# Fitting an antibody to a mixed surface on MutT

How can one antibody complement acidic side chains, exposed strand backbone and a hydrophobic patch bordered by arginines? This site on the bacterial protein MutT presents them side by side, and each calls for different chemistry. All structures and outcomes here are computed, not measured, with each change judged by how a model rates the predicted interface.

Target: MEFRQTQNNTVQYAAAGGVVVRGGRVLVLRRPSKGEVRLPKGHIEPGESPDETALRETEEESGYGAADIESALGSQMVEFDHKGKHYIRTEHYFLMSLPDTPEVNTPRGEDQFLPDWLPWEEALSQLTFEAEREWVRRARRVIG

Starting antibody Fv: VH: EVQLVESGGGLIQPGGSLRLSCVVSGFTFDFYQMSWIRQAPGKGLEWVSVIRSSGRIYYADSVKGRFTISRDSSQNTLYLQMNSLRAEDTAVYYCARGMVFNGAWGQGTLVTVSS VL: DIQMTQSPSPLSASVGDRVTITCQASQDIIVVVNWYQQKPGKAPKLLIHDATNLQAGVPSRFSGSGSGTDFTFTISSLQPEDIATYYCQQNVRLIYTFGGGTKVEIK

Predicted structure:
């Protein structure tokens, strides 16, 4: 995990994730312990490009390892405070696809996510965070 | 250090065939999508084809049915087989690593299609 | 396919001038546009990704803006080493497309 500190106690880092589609449905990750519904995402590791991160985090968190990158969806900057530090995170997202009958493995991530496939409108209504709803809206715009 | 070296260009008559090669080093070849991009003399850039890390392949409409992209992982080599060449295929052909064409382009190889 | 229309082409300016290049997409590409610099005999170099994000090591006089279909690339104060051809490029769809290029020359 790579972090960059600046003067004024600010930490900058980058993350990447995916809007993964299959058969007109969107992959979401349910986190029962927190009542959250999320998209796949994680920190960009040293030597990784953002698209490599999106593929890796999708496999780790959902078990789907044969996704393909269809399009970039751009980036968003998120700022927040945590334990007395100010964080600036740049998030890069990608539209990703799977075949209709994808091979699935057991998820390997530390979080206890339960993958689910939702129609577009249900994904938009159930995703916990607005930034992730925006990623889904961008993906829908790209598909047309 | 990442290196991409194109070869196989040359002078060919219309209707002829050429096979371009791009030998790569300094990265794990199979983990990246690879593209061919071309530039006609004095003209702009035109994307030609991509082979994704999954193995999915896409072509520009201008070359579909005539060009074939492939890779040989044992030789760290990307190929472009160009058949039924036309004068408008005259260009410098670049290979490029990655989805966003950043930081890893070859120097190019010239293909001239002329009578 | 998505067409990218780039203007002006060519462009002549003096050292120190503000240079503005525009790129119009035929369809909504949100912010997924890149800007490249190409010098003669060299492969293109990415300067800006996703409309506004400067690549590491790129001077701050370069900037980009826009969303949807209309995008702008700006050199705030043209330097002699900025003489090159500049391209916009979309990568929203499977088929990537480039603008026609803007050759920037010193008067």
């Amino acid at each position: 995990m790579e972090f960059r500190q600046t003067q004024n106690n600010t930490v900058q880092y980058a993350a990447a994730g995916g809007v993964v589609v299959r058969g007109g449905r969107v992959l979401v990750l349910r986190r029962p312990s927190k009542g959250e519904v999320r998209l796949p995402k994680g920190h960009i590791e040293p030597g990784e490009s953002p698209d490599e991160t999106a593929l890796r985090e999708t496999e780790e968190e959902s078990g789907y390892g044969a996704a393909d990158i269809e399009s970039a969806l751009g980036s968003q900057m998120v700022e927040f405070d945590h334990k007395g530090k100010h964080y600036i995170r740049t998030e890069h997202y990608f539209l990703m696809s799977l075949p209709d009958t994808p091979e699935v493995n057991t998820p390997r991530g530390e979080d206890q996510f339960l993958p689910d496939w939702l129609p577009w409108e249900e994904a938009l209504s159930q995703l916990t965070f607005e930034a992730e709803r925006e990623w889904v809206r961008r993906a829908r715009r790209v598909i047309g | 250090e990442v290196q991409l070296v194109e070869s196989g260009g040359g002078l060919i008559q219309p209707g002829g065939s050429l096979r371009l090669s791009c030998v790569v080093s300094g990265f794990t070849f199979d983990f990246y999508q690879m593209s061919w991009i071309r530039q006609a003399p004095g003209k702009g850039l035109e994307w030609v084809s991509v082979i994704r890390s999954s193995g999915r392949i896409y072509y520009a409409d201008s070359v579909k049915g005539r060009f074939t992209i492939s890779r040989d992982s044992s030789q760290n080599t990307l190929y472009l087989q160009m058949n039924s060449l036309r004068a408008e295929d005259t260009a410098v052909y670049y290979c490029a690593r990655g989805m966003v064409f950043n930081g890893a382009w070859g120097q190019g190889t010239l293909v001239t299609v002329s009578s | 396919d998505i067409q990218m229309t780039q203007s002006p082409s060519p462009l002549s300016a003096s050292v120190g001038d503000r240079v503005t290049i525009t790129c119009q997409a035929s369809q909504d590409i949100i912010v997924v546009v890149n800007w490249y610099q190409q010098k003669p005999g060299k492969a293109p170099k990415l300067l800006i990704h996703d409309a506004t994000n400067l690549q590491a090591g790129v001077p701050s006089r370069f900037s980009g803006s826009g969303s949807g279909t209309d995008f702008t690339f700006t050199i705030s104060s043209l330097q002699p080493e900025d003489i090159a051809t500049y391209y916009c490029q979309q990568n929203v769809r499977l088929i990537y497309t480039f603008g026609g290029g803007t050759k920037v020359e010193i008067k």

H: and L: mark heavy- and light-chain residues, numbered sequentially along each chain; unprefixed residues belong to the target. Each trial modifies, and is compared with, the best design so far.

## Trial 1: H:R56K and L:V32F

Predicted affinity decreases. Beforehand, H:Arg56 in CDR-H2 forms a salt bridge with Asp68, and L:Val32 in CDR-L1 rests against Ala72 and Leu73. Lysine keeps the charge, while phenylalanine may crowd the strand, but the variant cannot be placed reliably enough to check.

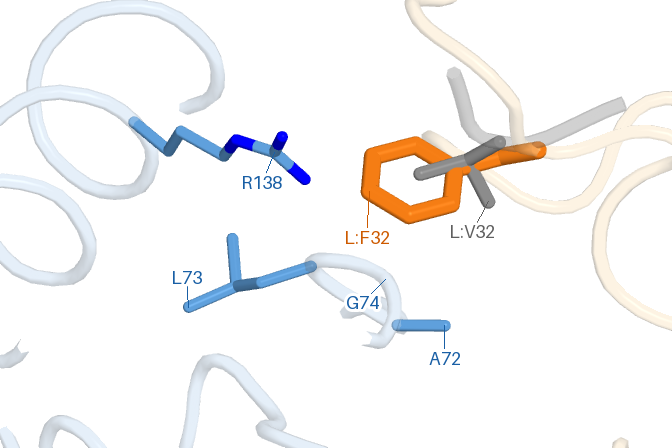
L:V32F near Ala72, Leu73 and Gly74, with the old side chain gray, the new one orange and target residues blue. In every panel, a dashed line is a polar contact in that particular model; only those that persist from model to model count as bonds in the text.

## Trial 2: L:I30F and L:V92G

This variant is expected to be a weaker binder. L:Ile30 originally lies against Leu73, Arg138, Arg141 and Val142, while L:Val92 in CDR-L3 meets Val142 and hydrogen-bonds through its backbone to Ser71. A rigid ring may fit poorly, and glycine removes a packing side chain, though the new arrangement is uncertain.

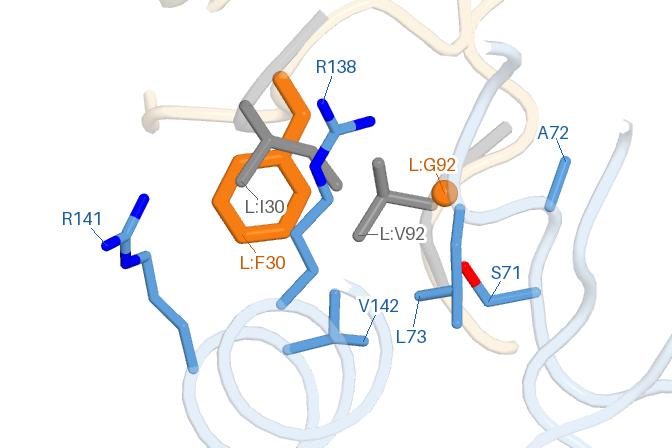
L:I30F and L:V92G with Ser71, Leu73, Arg138, Arg141 and Val142.

## Trial 3: L:V31D and L:V32F

The modelled interface deteriorates, leaving no dependable structure. L:Val31 only grazes Gly74 and Arg138, so aspartate has little packing to disturb. Both pairs containing L:V32F fare worse, which casts suspicion on the bulky ring without isolating it.

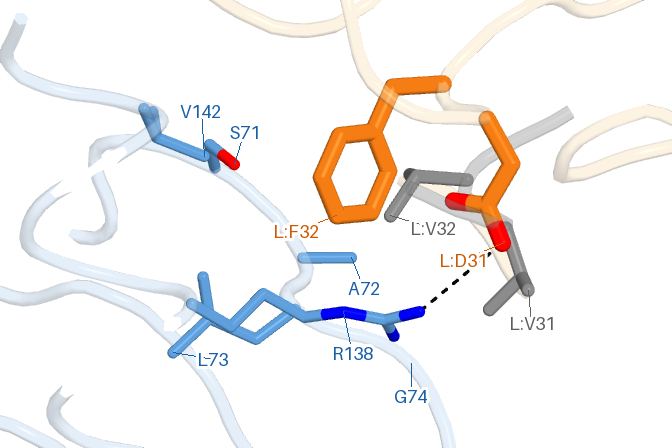
L:V32F and L:V31D near Ala72, Leu73, Gly74 and Arg138.

## Trial 4: H:T28N and L:V31Q

These swaps are predicted to stabilize the complex and are carried forward. Position H:28 in CDR-H1 makes no consistent contact with either side chain, and L:Gln31 merely brushes Ser75 and Arg138. Elsewhere, H:Phe31 gains packing on the target's Arg56, and H:Met99 gains packing and a backbone hydrogen bond with Asp51. The benefit may be indirect, since the swapped residues' own contacts do not explain it.

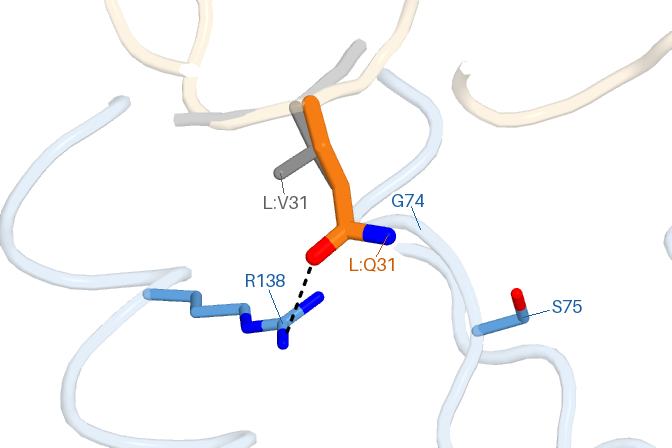
L:V31Q beside Gly74, Ser75 and Arg138.

## Trial 5: H:F101W and L:I30P

Predicted affinity decreases sharply, and no convincing binding mode emerges. In the best design so far, H:Phe101 in CDR-H3 sits on Pro50 and Phe94, and L:Ile30 on Arg138 and Arg141. Tryptophan may be too large, or proline may distort CDR-L1.

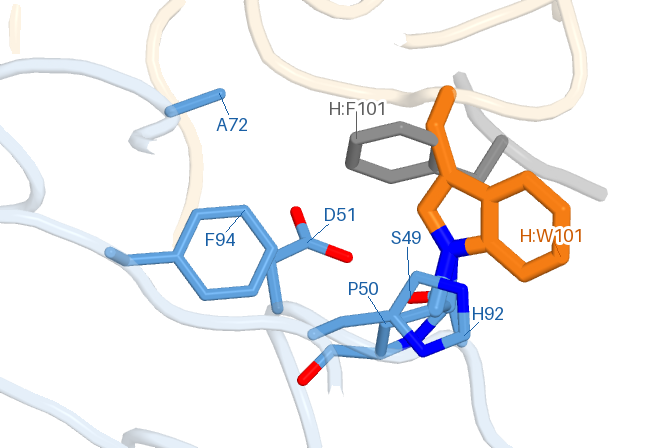
H:F101W with Pro50, His92 and Phe94.

## Trial 6: L:V32Q and L:R93Q

The result is expected to be a much weaker binder. Glutamine puts a polar group where L:Val32 meets nonpolar Ala72 and Leu73. It also replaces L:Arg93, which hydrogen-bonds to the Val142 backbone. Either could matter, but the variant's contacts remain unresolved.

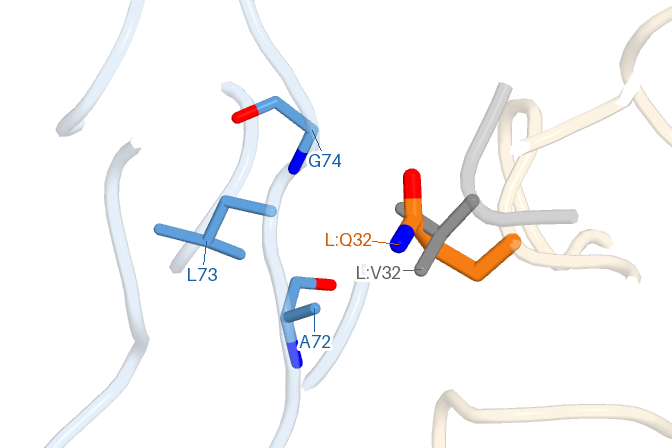
L:V32Q near Ala72, Leu73 and Gly74.

## Trial 7: H:R97V and L:D50N

The modelled interface deteriorates markedly, with no trustworthy placement. Valine cannot reproduce the salt bridge from H:Arg97 in CDR-H3 to Glu52. That looks more disruptive than neutralizing L:Asp50, which lies against Gly74 in the strand, although the swaps are not tested apart.

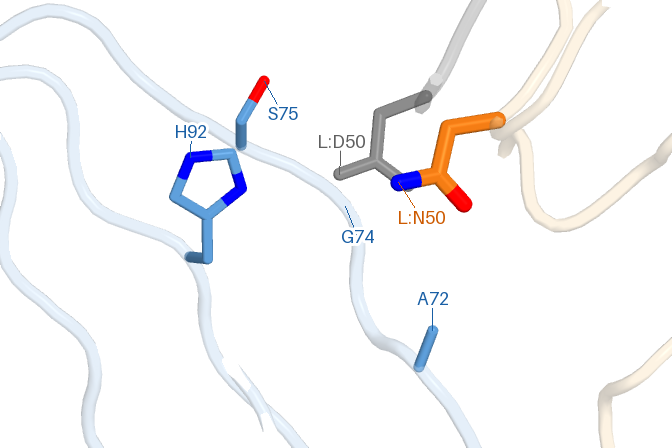
L:D50N with Ala72, Gly74, Ser75 and His92.

## Trial 8: L:I30H and L:D50I

This pair is predicted to destabilize the complex. L:His30 contacts Arg141 and Val142 but leaves Arg138, while L:Ile50 meets Ala72 instead of Gly74. H:Val100 gains Ala72, but the L:Asp28 salt bridge to Arg141, L:Val32 packing on Leu73 and the H:Met99 hydrogen bond to Asp51 disappear. The new packing apparently fails to compensate.

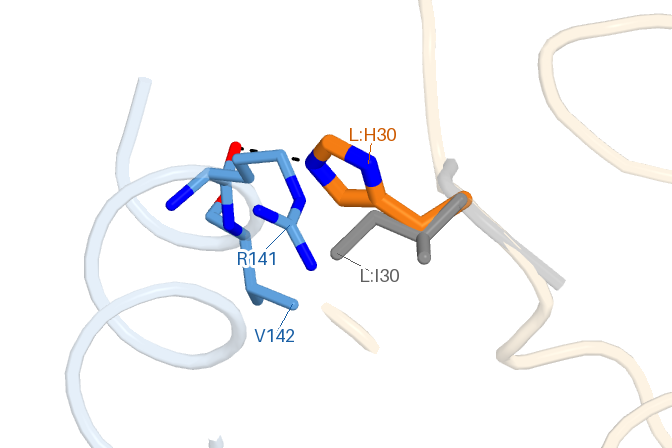
L:I30H beside Arg141 and Val142, with the old binder superimposed on the new pose.

## Trial 9: L:N91A and L:V92L

Predicted affinity is essentially unchanged, and the swaps are not kept. In CDR-L3, L:Ala91 loses the backbone-to-backbone hydrogen bond that asparagine makes with Ala72. L:Leu92 retains Val142 packing and adds a backbone hydrogen bond to Ser71. Other contacts also come and go, so gains and losses may cancel.

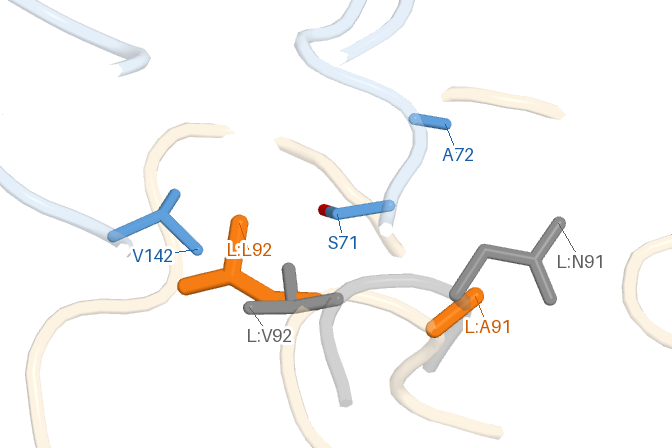
L:V92L and L:N91A with Ser71, Ala72 and Val142.

## Trial 10: H:F31Y and L:I30L

The modelled interface improves, and both swaps are kept. L:Leu30 holds Arg138 and Arg141 while recovering the Leu73 and Val142 contacts seen at the start. Its different branching may suit this patch. H:Tyr31 only skims Glu52, Leu55 and Glu59, whereas phenylalanine lies against Leu55 and Arg56. H:Ser53 also gains a hydrogen bond to Asp68, while L:His49 loses one to His92, so the credit is hard to assign.

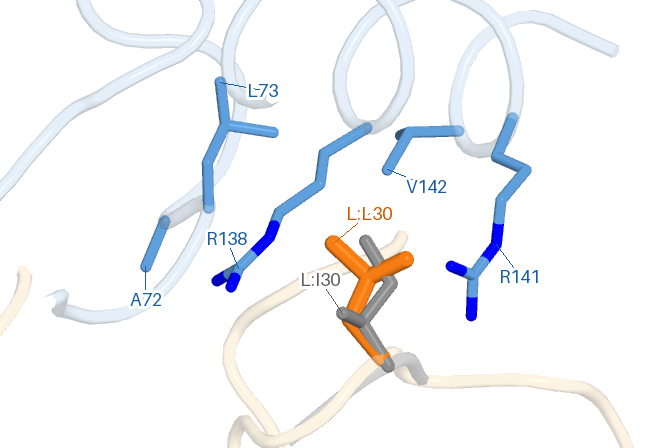
L:I30L with Leu73, Arg138, Arg141 and Val142.

## Trial 11: H:Y31H and H:Y32N

This variant is expected to be a stronger binder and becomes the best design so far. H:His31 now settles against Glu52. H:Asn32 gives up tyrosine's packing on Glu52 but keeps a hydrogen bond to it and adds one to Ser49. H:Arg97 also reaches the Gly47 backbone, though L:Tyr96 loses its bond to the Glu70 backbone. Smaller polar side chains may let CDR-H1 fit this acidic region more closely.

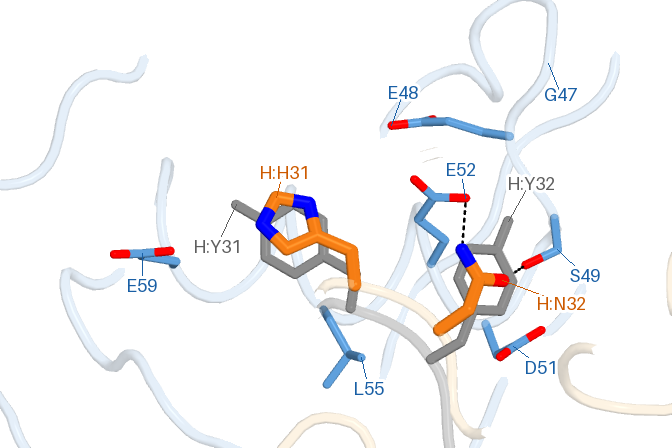
H:Y32N and H:Y31H near Gly47, Ser49, Glu52 and Leu55.

## Trial 12: H:F27Y and H:F101L

Predicted affinity decreases. H:Tyr27 packs and hydrogen-bonds with Glu52, where phenylalanine only grazes Gly47. However, H:Leu101 loses the ring's contact with Pro50, H:Asn32 releases Ser49, and H:Met99 leaves Ala72. A new hydrogen bond does not guarantee a net gain.

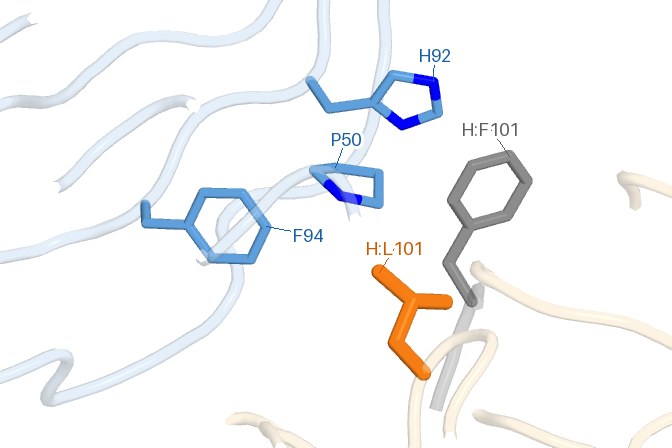
H:F101L with Pro50, His92 and Phe94.

## Trial 13: H:N32A and H:N102I

The swaps are predicted to destabilize the complex. H:Ala32 bonds to Glu52 through its backbone but loses Ser49, and H:Ile102 gives up asparagine's faint contact with that serine. H:Arg52 also loses its Glu70 salt bridge and Asp68 packing. These losses seem to outweigh new bonds from L:Asp50 to Ser75.

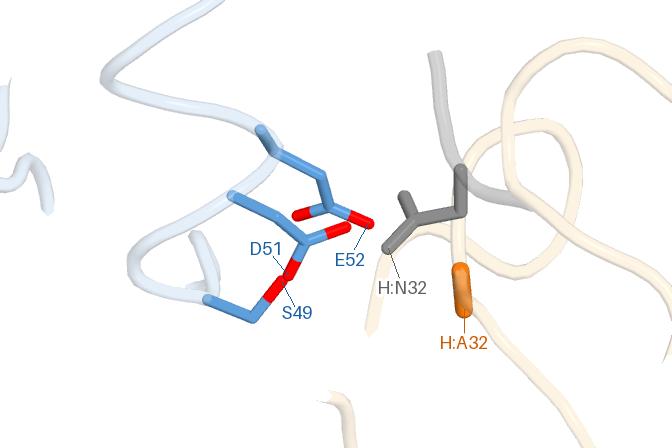
H:N32A beside Ser49, Asp51 and Glu52.

## Trial 14: H:N32H and L:L30V

The modelled interface deteriorates substantially. H:His32 retains Glu52 but not Ser49, and H:Arg97 loses both Gly47 and its Glu52 salt bridge. The shorter L:Val30 keeps Arg138 and Arg141 but misses Leu73 and Val142. Polar and hydrophobic contacts suffer together, which may explain the size of the drop.

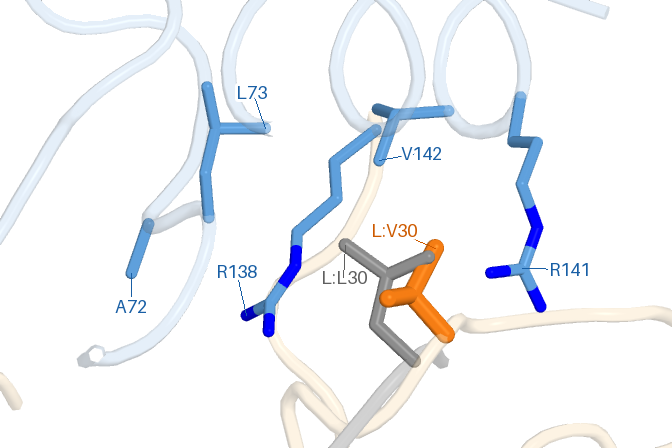
L:L30V with Leu73, Arg138, Arg141 and Val142.

## Trial 15: H:R52N and L:L30E

This design is expected to be a far weaker binder. H:Asn52 still touches Asp68 but lacks arginine's Glu70 salt bridge and hydrogen bond to the Ile69 backbone. L:Glu30 pairs with Arg141, yet leucine's packing vanishes, as does the L:Asp28 salt bridge. The new charge seems merely to take over its neighbor's partner.

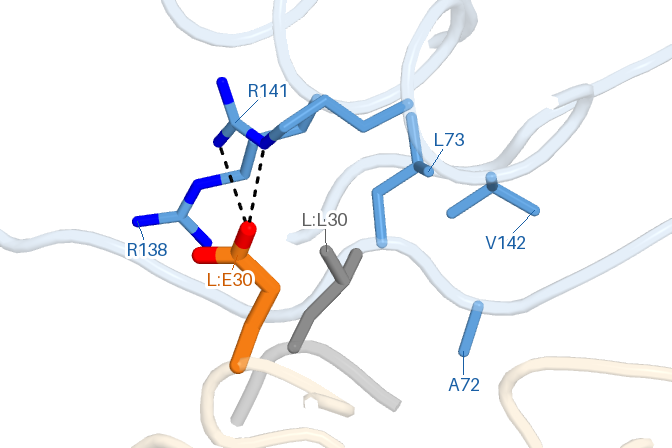
L:L30E near Leu73, Arg138, Arg141 and Val142.

## Trial 16: L:H49D and L:R93E

Predicted affinity decreases. Framework residue L:Asp49 scarcely reaches His92, against which histidine packs. L:Glu93 loses arginine's packing and hydrogen bond with Val142, plausibly because a carboxylate cannot donate to a backbone carbonyl. Contacts gained elsewhere do not make up the difference.

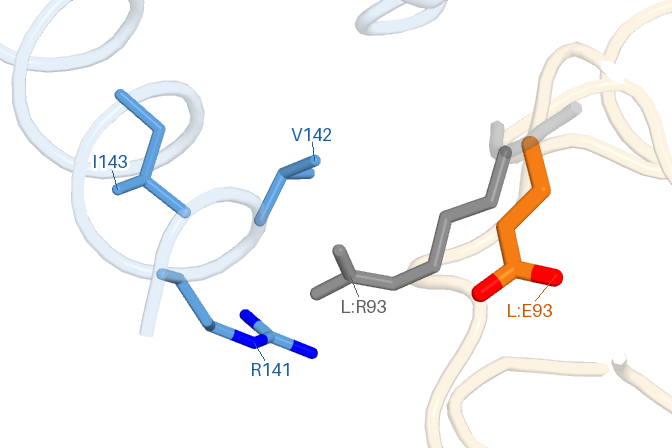
L:R93E beside Arg141, Val142 and Ile143.

## The best design overall

The design from trial 11 finishes best, carrying H:T28N, H:F31H, H:Y32N, L:I30L and L:V31Q. It is expected to be a much stronger binder than the starting antibody, although its modelled interface is only moderately certain.

Final sequence: VH: EVQLVESGGGLIQPGGSLRLSCVVSGFNFDHNQMSWIRQAPGKGLEWVSVIRSSGRIYYADSVKGRFTISRDSSQNTLYLQMNSLRAEDTAVYYCARGMVFNGAWGQGTLVTVSS VL: DIQMTQSPSPLSASVGDRVTITCQASQDILQVVNWYQQKPGKAPKLLIHDATNLQAGVPSRFSGSGSGTDFTFTISSLQPEDIATYYCQQNVRLIYTFGGGTKVEIK

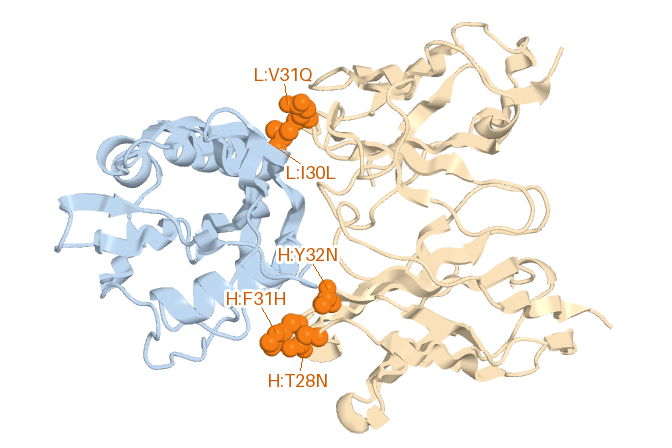
The whole final complex, with the target pale blue, the binder pale orange and side chains that differ from the start as orange spheres.

## What this target wants

Because every trial pairs swaps, individual preferences remain inferences. On the acidic side, the predictions favor arginines at H:52 and H:56 facing Asp68 and Glu70, and at H:97 facing Glu52. They also favor histidine at H:31 and a compact amide at H:32 that links Ser49 and Glu52.

For packing, they favor leucine at L:30 across Leu73, Val142 and the neighboring arginines, a small hydrophobe at L:32, and phenylalanine at H:101 on Pro50. H:Met99, never varied, spans Asp51, Ile69, Ala72 and Phe94. L:Asp28 pairs with Arg141, L:Arg93 holds the Val142 backbone, and the backbones of L:91 and L:92 bond to Ala72 and Ser71.

The predictions argue against removing those binder arginines, placing bulky or polar groups at L:32, shortening or charging L:30, or sacrificing established packing for an isolated polar contact.